# Mutating a nanobody against an Lrp/AsnC family regulator

The target was an Lrp/AsnC family transcriptional regulator from the TACK group.

Target sequence: MQNMKALALIRIKGQSSPQKGIQAILKVQGVEMAFPVFGRFDAVALLSAENLEKLKETVLKIRAVEGVKKTETLIQV

Starting nanobody, numbered sequentially along the chain: QVQLQESGGGLVQAGGSLRLSCAASGSTISNMIMGWYRQAPGKLRELVAAILSDGITNYADSVKGRFTISRDNAKNTVYLQMNSLKAEDTAVYYCNAIEVLRRGFYMYWGQGTQVTVSS

The two are predicted to dock like this:
Amino acid sequence: MQNMKALALIRIKGQSSPQKGIQAILKVQGVEMAFPVFGRFDAVALLSAENLEKLKETVLKIRAVEGVKKTETLIQV
Amino acid sequence: QVQLQESGGGLVQAGGSLRLSCAASGSTISNMIMGWYRQAPGKLRELVAAILSDGITNYADSVKGRFTISRDNAKNTVYLQMNSLKAEDTAVYYCNAIEVLRRGFYMYWGQGTQVTVSS
């Protein structure tokens, strides 16, 4: 049985170093990897969760990270 | 639409090195997030390394400083250089591709290549 996977697209306040935000996001339970990106978003995170409820909890924890302005979640098709 | 084929696995002594290759066919991987996962017997598959289309990389803590992921978009191929191998690195290694869509993503897997590290 495999965990659910999702991609979180994350906007971080432009005044902060994205590296600091990414390190904080990596500490959230359920985040496998996080990368800086450019464009409408500042980071992408690969999330792994046992089920949809745990996935939603992980997204909420990411949104609570200082400097995180917005998230959009892509579900594995 | 993407087929991934790993190669380069085998038996190696602790402290040794191996280079894994993942050849992709059916579509270019140039805009995809590529990665390597591994699975040891009785354990869940775990992410080892990932590389974005622009070359940005990320690694599991257990392999940082020892493993290097790279991509060659002209050859439609991704590599994993594994140095200073330990018995705990013994696993089947899987190549992975993530194709991001407007409202989701596809995840593609190879069939895996066995890496066995002996003392």
């Amino acid at each position: 049985m495999q965990n659910m996977k999702a991609l979180a697209l994350i906007r971080i306040k432009g005044q902060s170093s994205p590296q600091k935000g990414i390190q904080a996001i990596l500490k959230v339970q359920g985040v496998e990897m996080a990368f800086p990106v450019f464009g409408r978003f500042d980071a992408v995170a690969l999330l792994s969760a046992e089920n949809l409820e745990k996935l939603k909890e992980t997204v909420l924890k990411i949104r609570a990270v200082e400097g995180v302005k917005k998230t959009e979640t892509l579900i594995q098709v | 639409q993407v087929q991934l084929q790993e190669s380069g696995g085998g038996l190696v002594q602790a402290g040794g090195s191996l280079r894994l290759s993942c050849a992709a066919s059916g579509s270019t991987i140039s805009n995809m997030i590529m990665g390597w996962y591994r699975q040891a017997p009785g354990k869940l598959r775990e992410l080892v390394a990932a590389i974005l289309s622009d070359g940005i990389t990320n690694y599991a803590d257990s392999v940082k400083g020892r493993f290097t992921i790279s991509r060659d978009n002209a050859k439609n191929t991704v590599y994993l250089q594994m140095n200073s191998l330990k018995a705990e690195d013994t696993a089947v290694y899987y190549c992975n591709a993530i194709e991001v869509l407007r409202r989701g993503f596809y995840m593609y897997w190879g069939q895996g290549t066995q890496v066995t590290v002996s003392s």

All structures, and all gains or losses in binding, were computed rather than measured.

## CDR3 and the target's C-terminal end

The first mutant was Y106R, in CDR3, where the tyrosine had rested against the target's Val77. This was predicted to enhance affinity, and the mutant became the template, the best design so far and the basis for further mutations. Arginine kept the same contact. Its aliphatic stem may have covered the valine while its charged tip suited the solvent, but no new partner explained the gain.

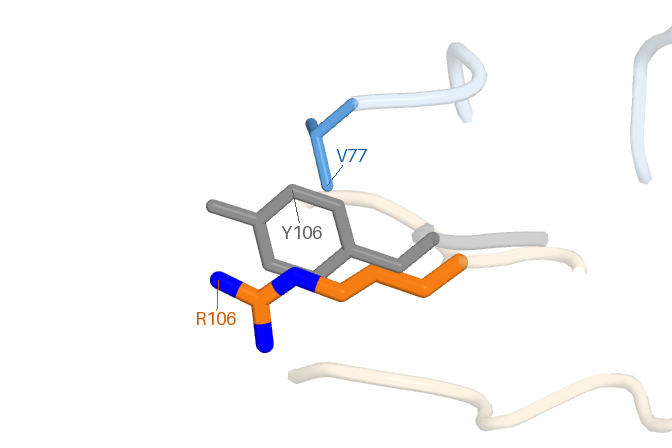
Y106R beside Val77, with the old side chain in gray, the new one in orange and the target's residues in blue. Here and below, any dashes link polar atoms that lie close in one sampled model; the text counts only contacts that most of the models share.

T28S and R106P came together. Thr28, in CDR1, had no steady contact with the target, while Arg106 lay on Val77. The pair appeared strongly unfavorable to predicted binding and was dropped. No reliable complex emerged. Proline was the likelier culprit, since it would constrain the backbone right beside Phe105, whose main chain hydrogen-bonded to the target, but neither mutation was tested alone.

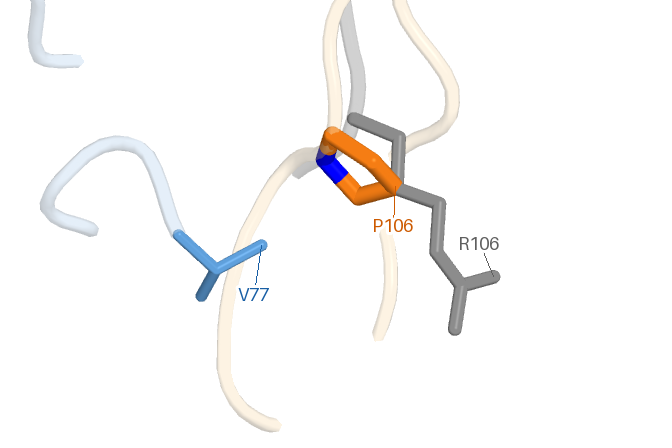
R106P, shown with the target's Val77.

The next mutant combined R103K and F105D. Arg103 only grazed the target's Leu74 and Val77. Phe105 nestled among its Lys5, Ala6, Leu7, Leu74, Ile75 and Gln76, and made backbone hydrogen bonds to Ile75 and Val77. Carrying both mutations, the binder was severely impaired in predicted binding relative to the template. It could not be placed convincingly on the target. A carboxylate in that largely nonpolar pocket would be costly to desolvate, a more plausible cause than the conservative lysine.

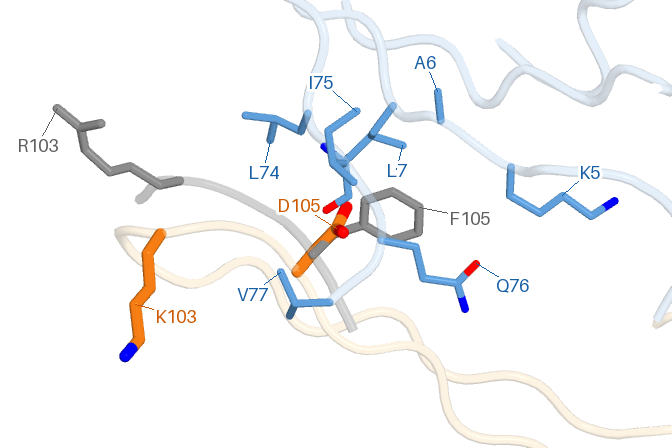
F105D and R103K, laid onto the earlier design's pose, with the target's Lys5, Ala6, Leu7 and Leu74 to Val77.

## Contacts across the target's strands

N58Q lengthened a CDR2 side chain that hydrogen-bonded to the backbone of the target's Ala34. The mutation raised predicted binding and entered the template. Glutamine kept the hydrogen bond and also reached the target's Leu26, Met33 and Phe35, although the binder's Met107 lost touch with Leu46. The extra methylene probably let one side chain both satisfy the strand's backbone and cover the greasy surface around it.

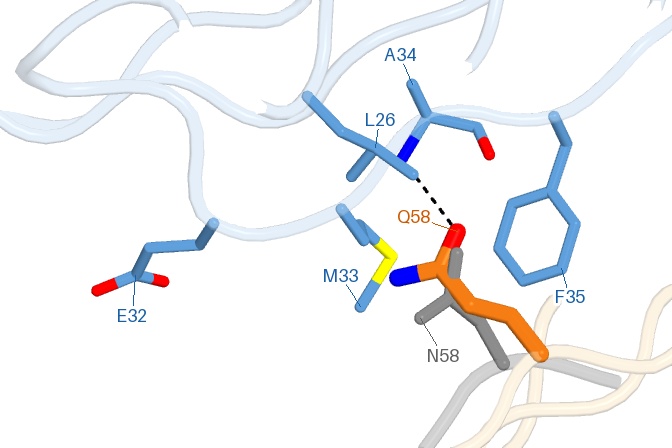
N58Q with the target's Leu26, Glu32, Met33, Ala34 and Phe35.

V100I was examined next, at a CDR3 valine that just brushed the target's Leu7 and Leu74. Computed binding was essentially unaffected, and the valine stayed. Isoleucine did settle against Leu7, but one more methyl group at the margin of this patch apparently counted for little.

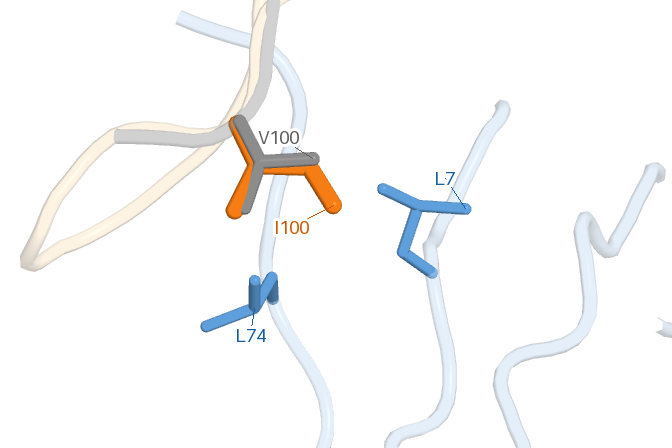
V100I near the target's Leu7 and Leu74.

A50M and T57S both fell in CDR2, where Ala50 sat against the target's Met33 and Phe35 and Thr57 only skimmed Phe35. The model left this mutant binding about as tightly as the template, and it was not kept. Methionine extended to the target's Leu46, serine remained peripheral, and the framework's Leu47 picked up the target's Glu32. There seemed to be room for a longer, flexible side chain at position 50, with no evident reward for filling it.

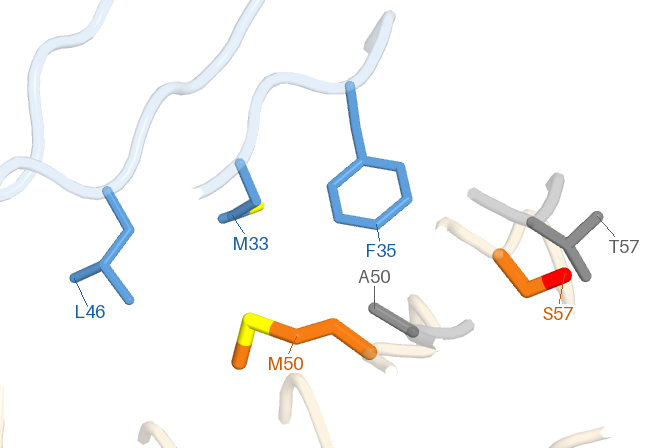
A50M and T57S with the target's Met33, Phe35 and Leu46.

L52P was paired with I98L. Leu52, in CDR2, had leaned on the target's Phe35, and Ile98, in CDR3, on its Met33 and Leu46. The double mutation was affinity-enhancing in the prediction and gave the new template. Proline stayed on Phe35, while Leu98 kept Leu46 and traded Met33 for Leu7. The binder's Ile33, Leu47 and Val100 gained contacts with Phe35, Glu32 and Leu7, respectively, as its Ile56 let go of Pro36 and Gln58 of Met33. The hydrophobic face seemed to have settled into a better fit, though neither mutation could be credited separately.

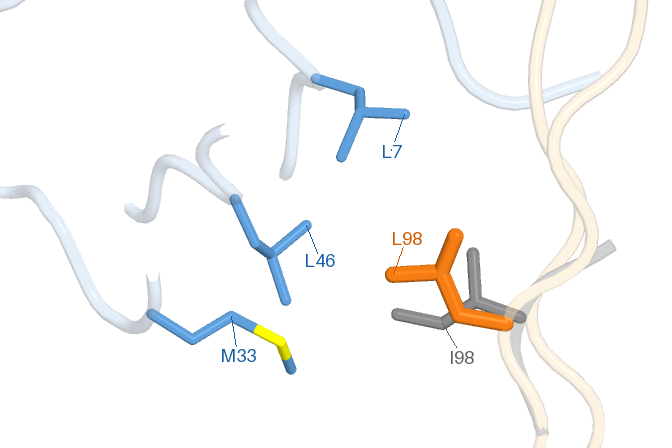
I98L with the target's Leu7, Met33 and Leu46.

A50P returned to the alanine that lay against the target's Met33 and Phe35. It was predicted to be unfavorable to binding, so the alanine remained. Proline touched only Phe35, and its neighbors shifted: the binder's Pro52 moved from Phe35 to the target's Val37, Gln58 from Leu26 to Pro36, and Leu47 left Glu32, while the binder's Tyr37 met Met33. Since methionine had been tolerated here, size was an unlikely problem. More probably, proline's rigid backbone and missing amide hydrogen disturbed the strand leading into CDR2.

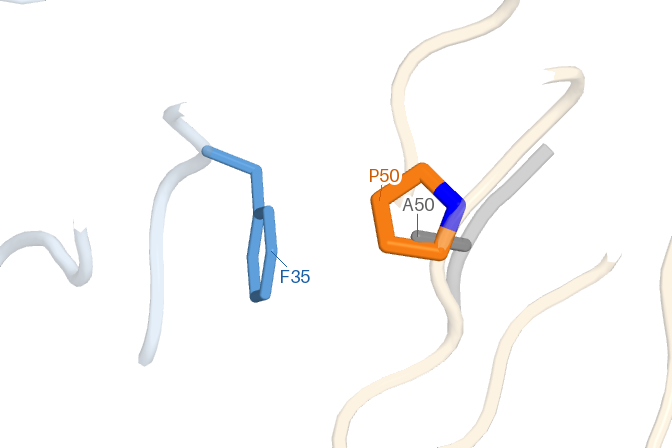
A50P with the target's Phe35, the old binder laid onto the new pose.

I56L altered a CDR2 residue that by then made only glancing contact with the target's Gln19 and Phe35. With leucine, the binder was about unchanged in predicted binding, and the template kept isoleucine. The new side chain also merely brushed Phe35, so the position of the branch presumably mattered little at this rim.

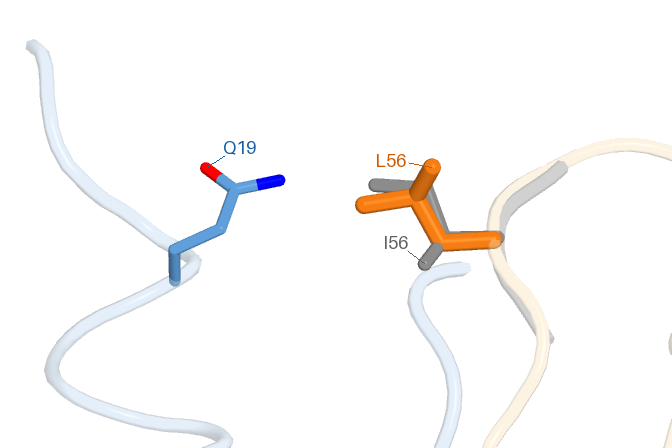
I56L with the target's Gln19.

## The CDR3 loop around Lys5 and Leu74

L101Q and M107K both put polar residues into CDR3. Leu101 had lightly touched the target's Leu74 and Val77, and Met107 had lain against its Lys5. Together they lowered predicted binding sharply and were discarded. Gln101 was as marginal as the leucine, but Lys107, now touching Gln76, brought a positive charge close to Lys5. The binder's Leu47, Ala50 and Leu98 also lost their contacts with Glu32, Met33 and Leu7, respectively. Repulsion between the lysines was the natural suspect, although the glutamine may have contributed.

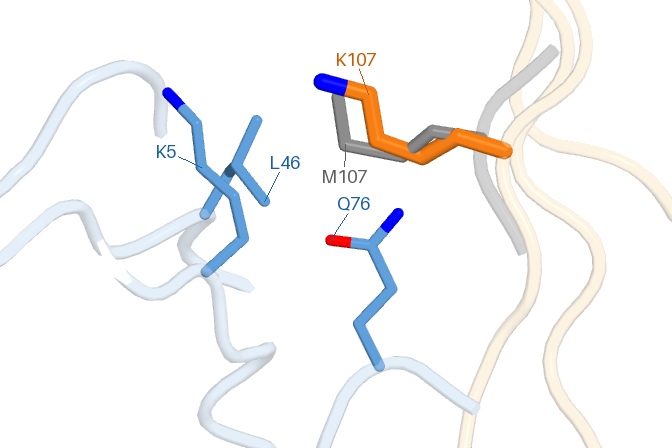
M107K with the target's Lys5, Leu46 and Gln76.

The following mutant carried L101V and G104E. Both original residues hovered near the target's Leu74 and Val77, and Gly104 near Ile75 too. Modelled binding was diminished, and the template stood. Val101 had no steady contact, Glu104 lay on Val77, and the binder's Val100 left Leu7. The loss came despite a new salt bridge from the binder's Arg103 to the target's Glu72, and despite Gln58 gaining Met33 and a hydrogen bond to the Glu32 backbone. The loop may have been strained, but the contacts gave no clear explanation.

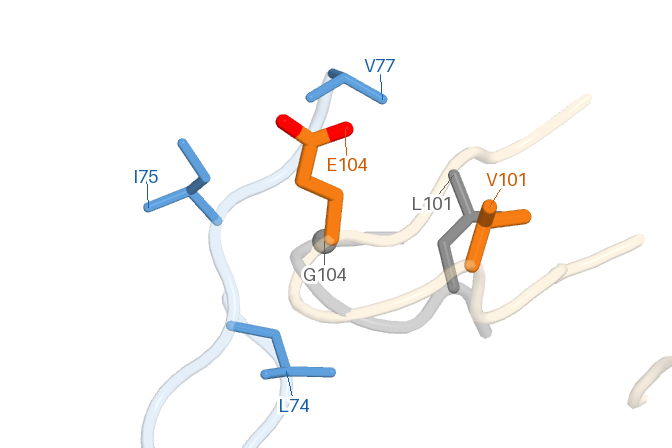
G104E and L101V with the target's Leu74, Ile75 and Val77.

## The Phe35 patch and the pocket by Leu7

I33D was combined with R106P. The binder's Ile33, in CDR1, had been in contact with the target's Phe35, and Arg106 with Val77. The prediction had this mutant binding far less tightly, and it went no further. No dependable binding mode was found. Aspartate would put a charge against an aromatic ring, but both mutants containing Pro106 had now behaved this way, so the proline might have been enough by itself.

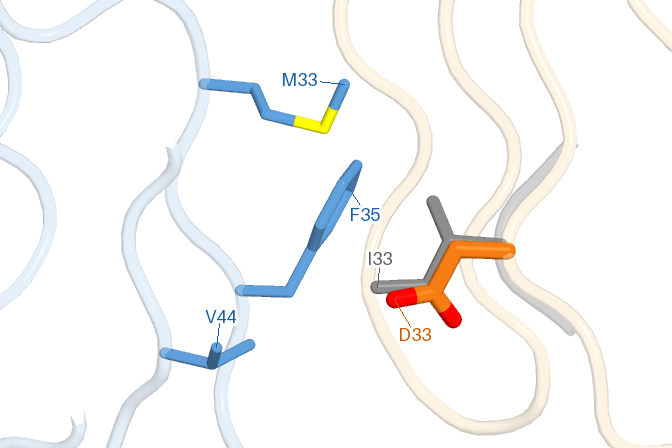
I33D, laid onto the earlier design's pose, with the target's Met33, Phe35 and Val44.

R106W changed only the arginine lying on the target's Val77. It was strongly affinity-reducing in the model, and arginine was retained. Tryptophan still touched Val77, so the contacts did not account for the drop. With arginine ahead of tyrosine and far ahead of tryptophan, the site may prefer a flexible, polar side chain to a bulky ring.

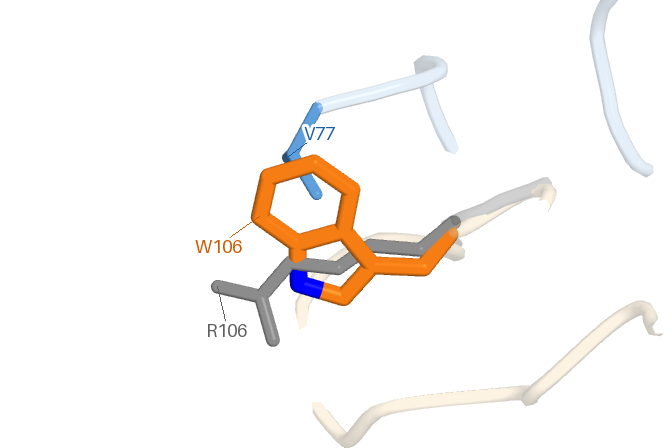
R106W beside the target's Val77.

F105M replaced the phenylalanine in the target's pocket, where its partners now included Leu46 along with Lys5, Ala6, Leu7, Leu74, Ile75 and Gln76. The mutation appeared highly unfavorable to computed binding and was set aside. Methionine preserved both backbone hydrogen bonds but no longer nestled against Leu46 or Ile75. The binder's Val100 gained Leu74, while Leu47 lost Glu32, Gln58 lost Leu26 and Leu98 lost Leu7. Hydrophobicity was apparently not enough, and the pocket seemed to need the breadth and rigidity of a ring.

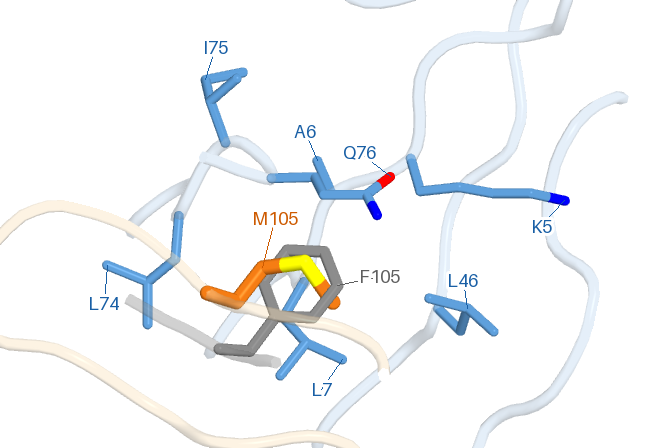
F105M among the target's Lys5, Ala6, Leu7, Leu46, Leu74, Ile75 and Gln76.

F105H put a different ring into that same pocket. With histidine, the binder was greatly impaired in predicted binding, and phenylalanine stayed. The complex could not be modelled with any certainty. Imidazole is smaller and has polar nitrogens that would probably find few partners among the leucines. Taken with methionine and aspartate, this suggested that both shape and nonpolar character mattered.

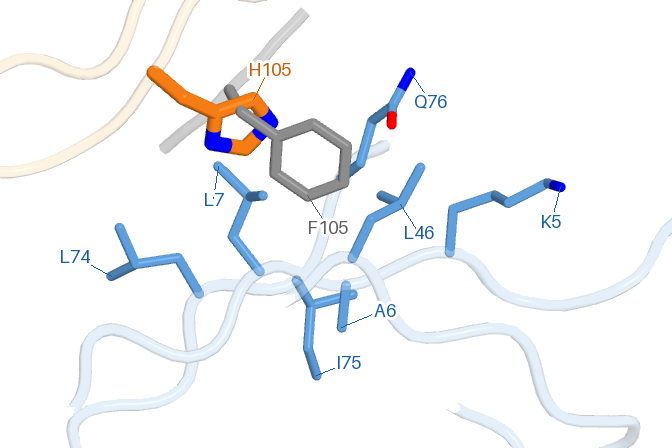
F105H with the target's Lys5, Ala6, Leu7, Leu46, Leu74, Ile75 and Gln76.

## The CDR2 and CDR3 margins

P52S changed the CDR2 proline that sat against the target's Phe35. It raised predicted binding, and the mutant became the template. Serine held the Phe35 contact, and the binder's Ile56 came down onto Phe35 and Pro36, while Leu47 lost the target's Met33. Leucine, proline and serine had all reached Phe35, so bulk seemed unnecessary here. A small residue with a freer backbone may have let the loop seat Ile56 better.

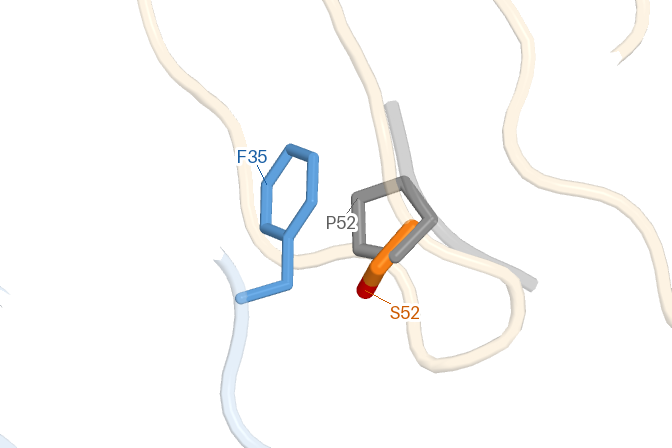
P52S beside the target's Phe35.

R102Y and G104S were examined together in CDR3. Arg102 had faint contact with the target's Leu74, as did Gly104 with Leu74, Ile75 and Val77. Predicted binding was practically unaffected, and neither mutation was adopted. Tyr102 found no steady partner, and Ser104 rested on Val77. This stretch of the loop was probably mostly exposed, and glycine was evidently not essential at position 104.

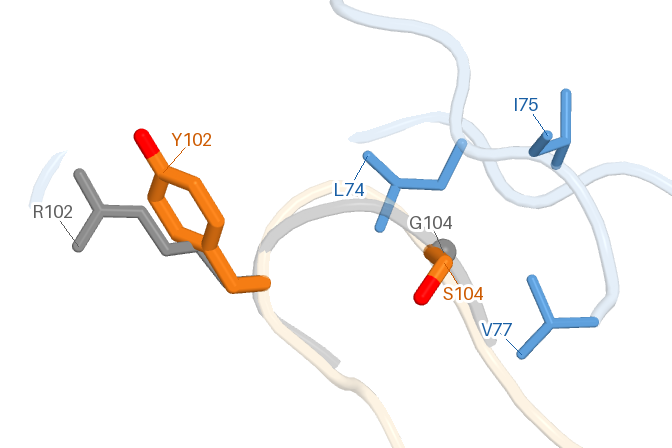
G104S and R102Y with the target's Leu74, Ile75 and Val77.

I51T changed a CDR2 residue that only grazed the target's Phe35. It left the binder expected to hold the target about as tightly, and the template was unchanged. Threonine made the same slight contact. The side chain probably faced away from the interface, where a similarly branched residue could stand in for it.

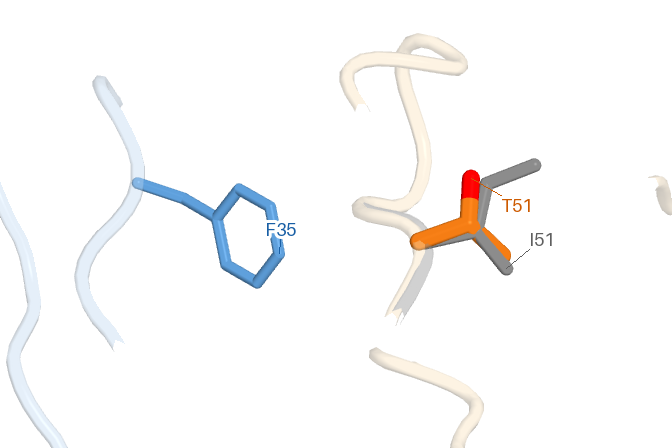
I51T near the target's Phe35.

## What the target wants from a binder

The best design overall came from the P52S mutant, and differed from the start by L52S, N58Q, I98L and Y106R. It had a confidently modelled interface and was predicted to bind far better than the starting nanobody.

Final sequence: QVQLQESGGGLVQAGGSLRLSCAASGSTISNMIMGWYRQAPGKLRELVAAISSDGITQYADSVKGRFTISRDNAKNTVYLQMNSLKAEDTAVYYCNALEVLRRGFRMYWGQGTQVTVSS

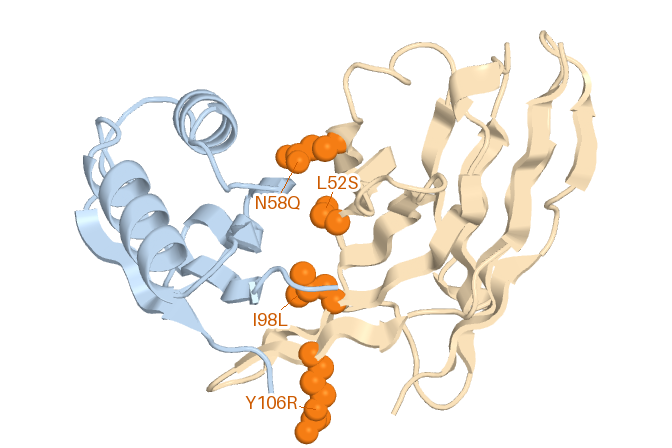
The whole final complex, with the target in pale blue, the binder in pale orange and the side chains that differ from the start as orange spheres.

The predictions favored a mostly nonpolar interface secured by hydrogen bonds to the target's backbone. In CDR3, they called for phenylalanine at position 105, filling the pocket around the target's Leu7, Leu46 and Leu74 while its main chain bonded to Ile75 and Val77. The best design surrounded it with aliphatic Leu98 and Val100 on Leu7, flexible Arg106 on Val77, and uncharged Met107 against Lys5.

Around the target's Phe35, they favored glutamine at binder position 58, long enough to reach Leu26 while bonding to the Ala34 backbone, and a small serine at 52. The binder's Ile33, Ala50 and Ile56 supplied nonpolar cover, and the framework's Tyr37 and Leu47 lay against Glu32. The substitutions tried at 51, 56, 57, 100 and 102 made little difference.

The predictions argued against methionine or histidine at 105, tryptophan at 106 and proline at 50. Less certainly, since these appeared only in double mutants, they also discouraged proline at 106, aspartate at 33 or 105, a positive charge at 107 next to the target's Lys5, and the pairing of Val101 with Glu104.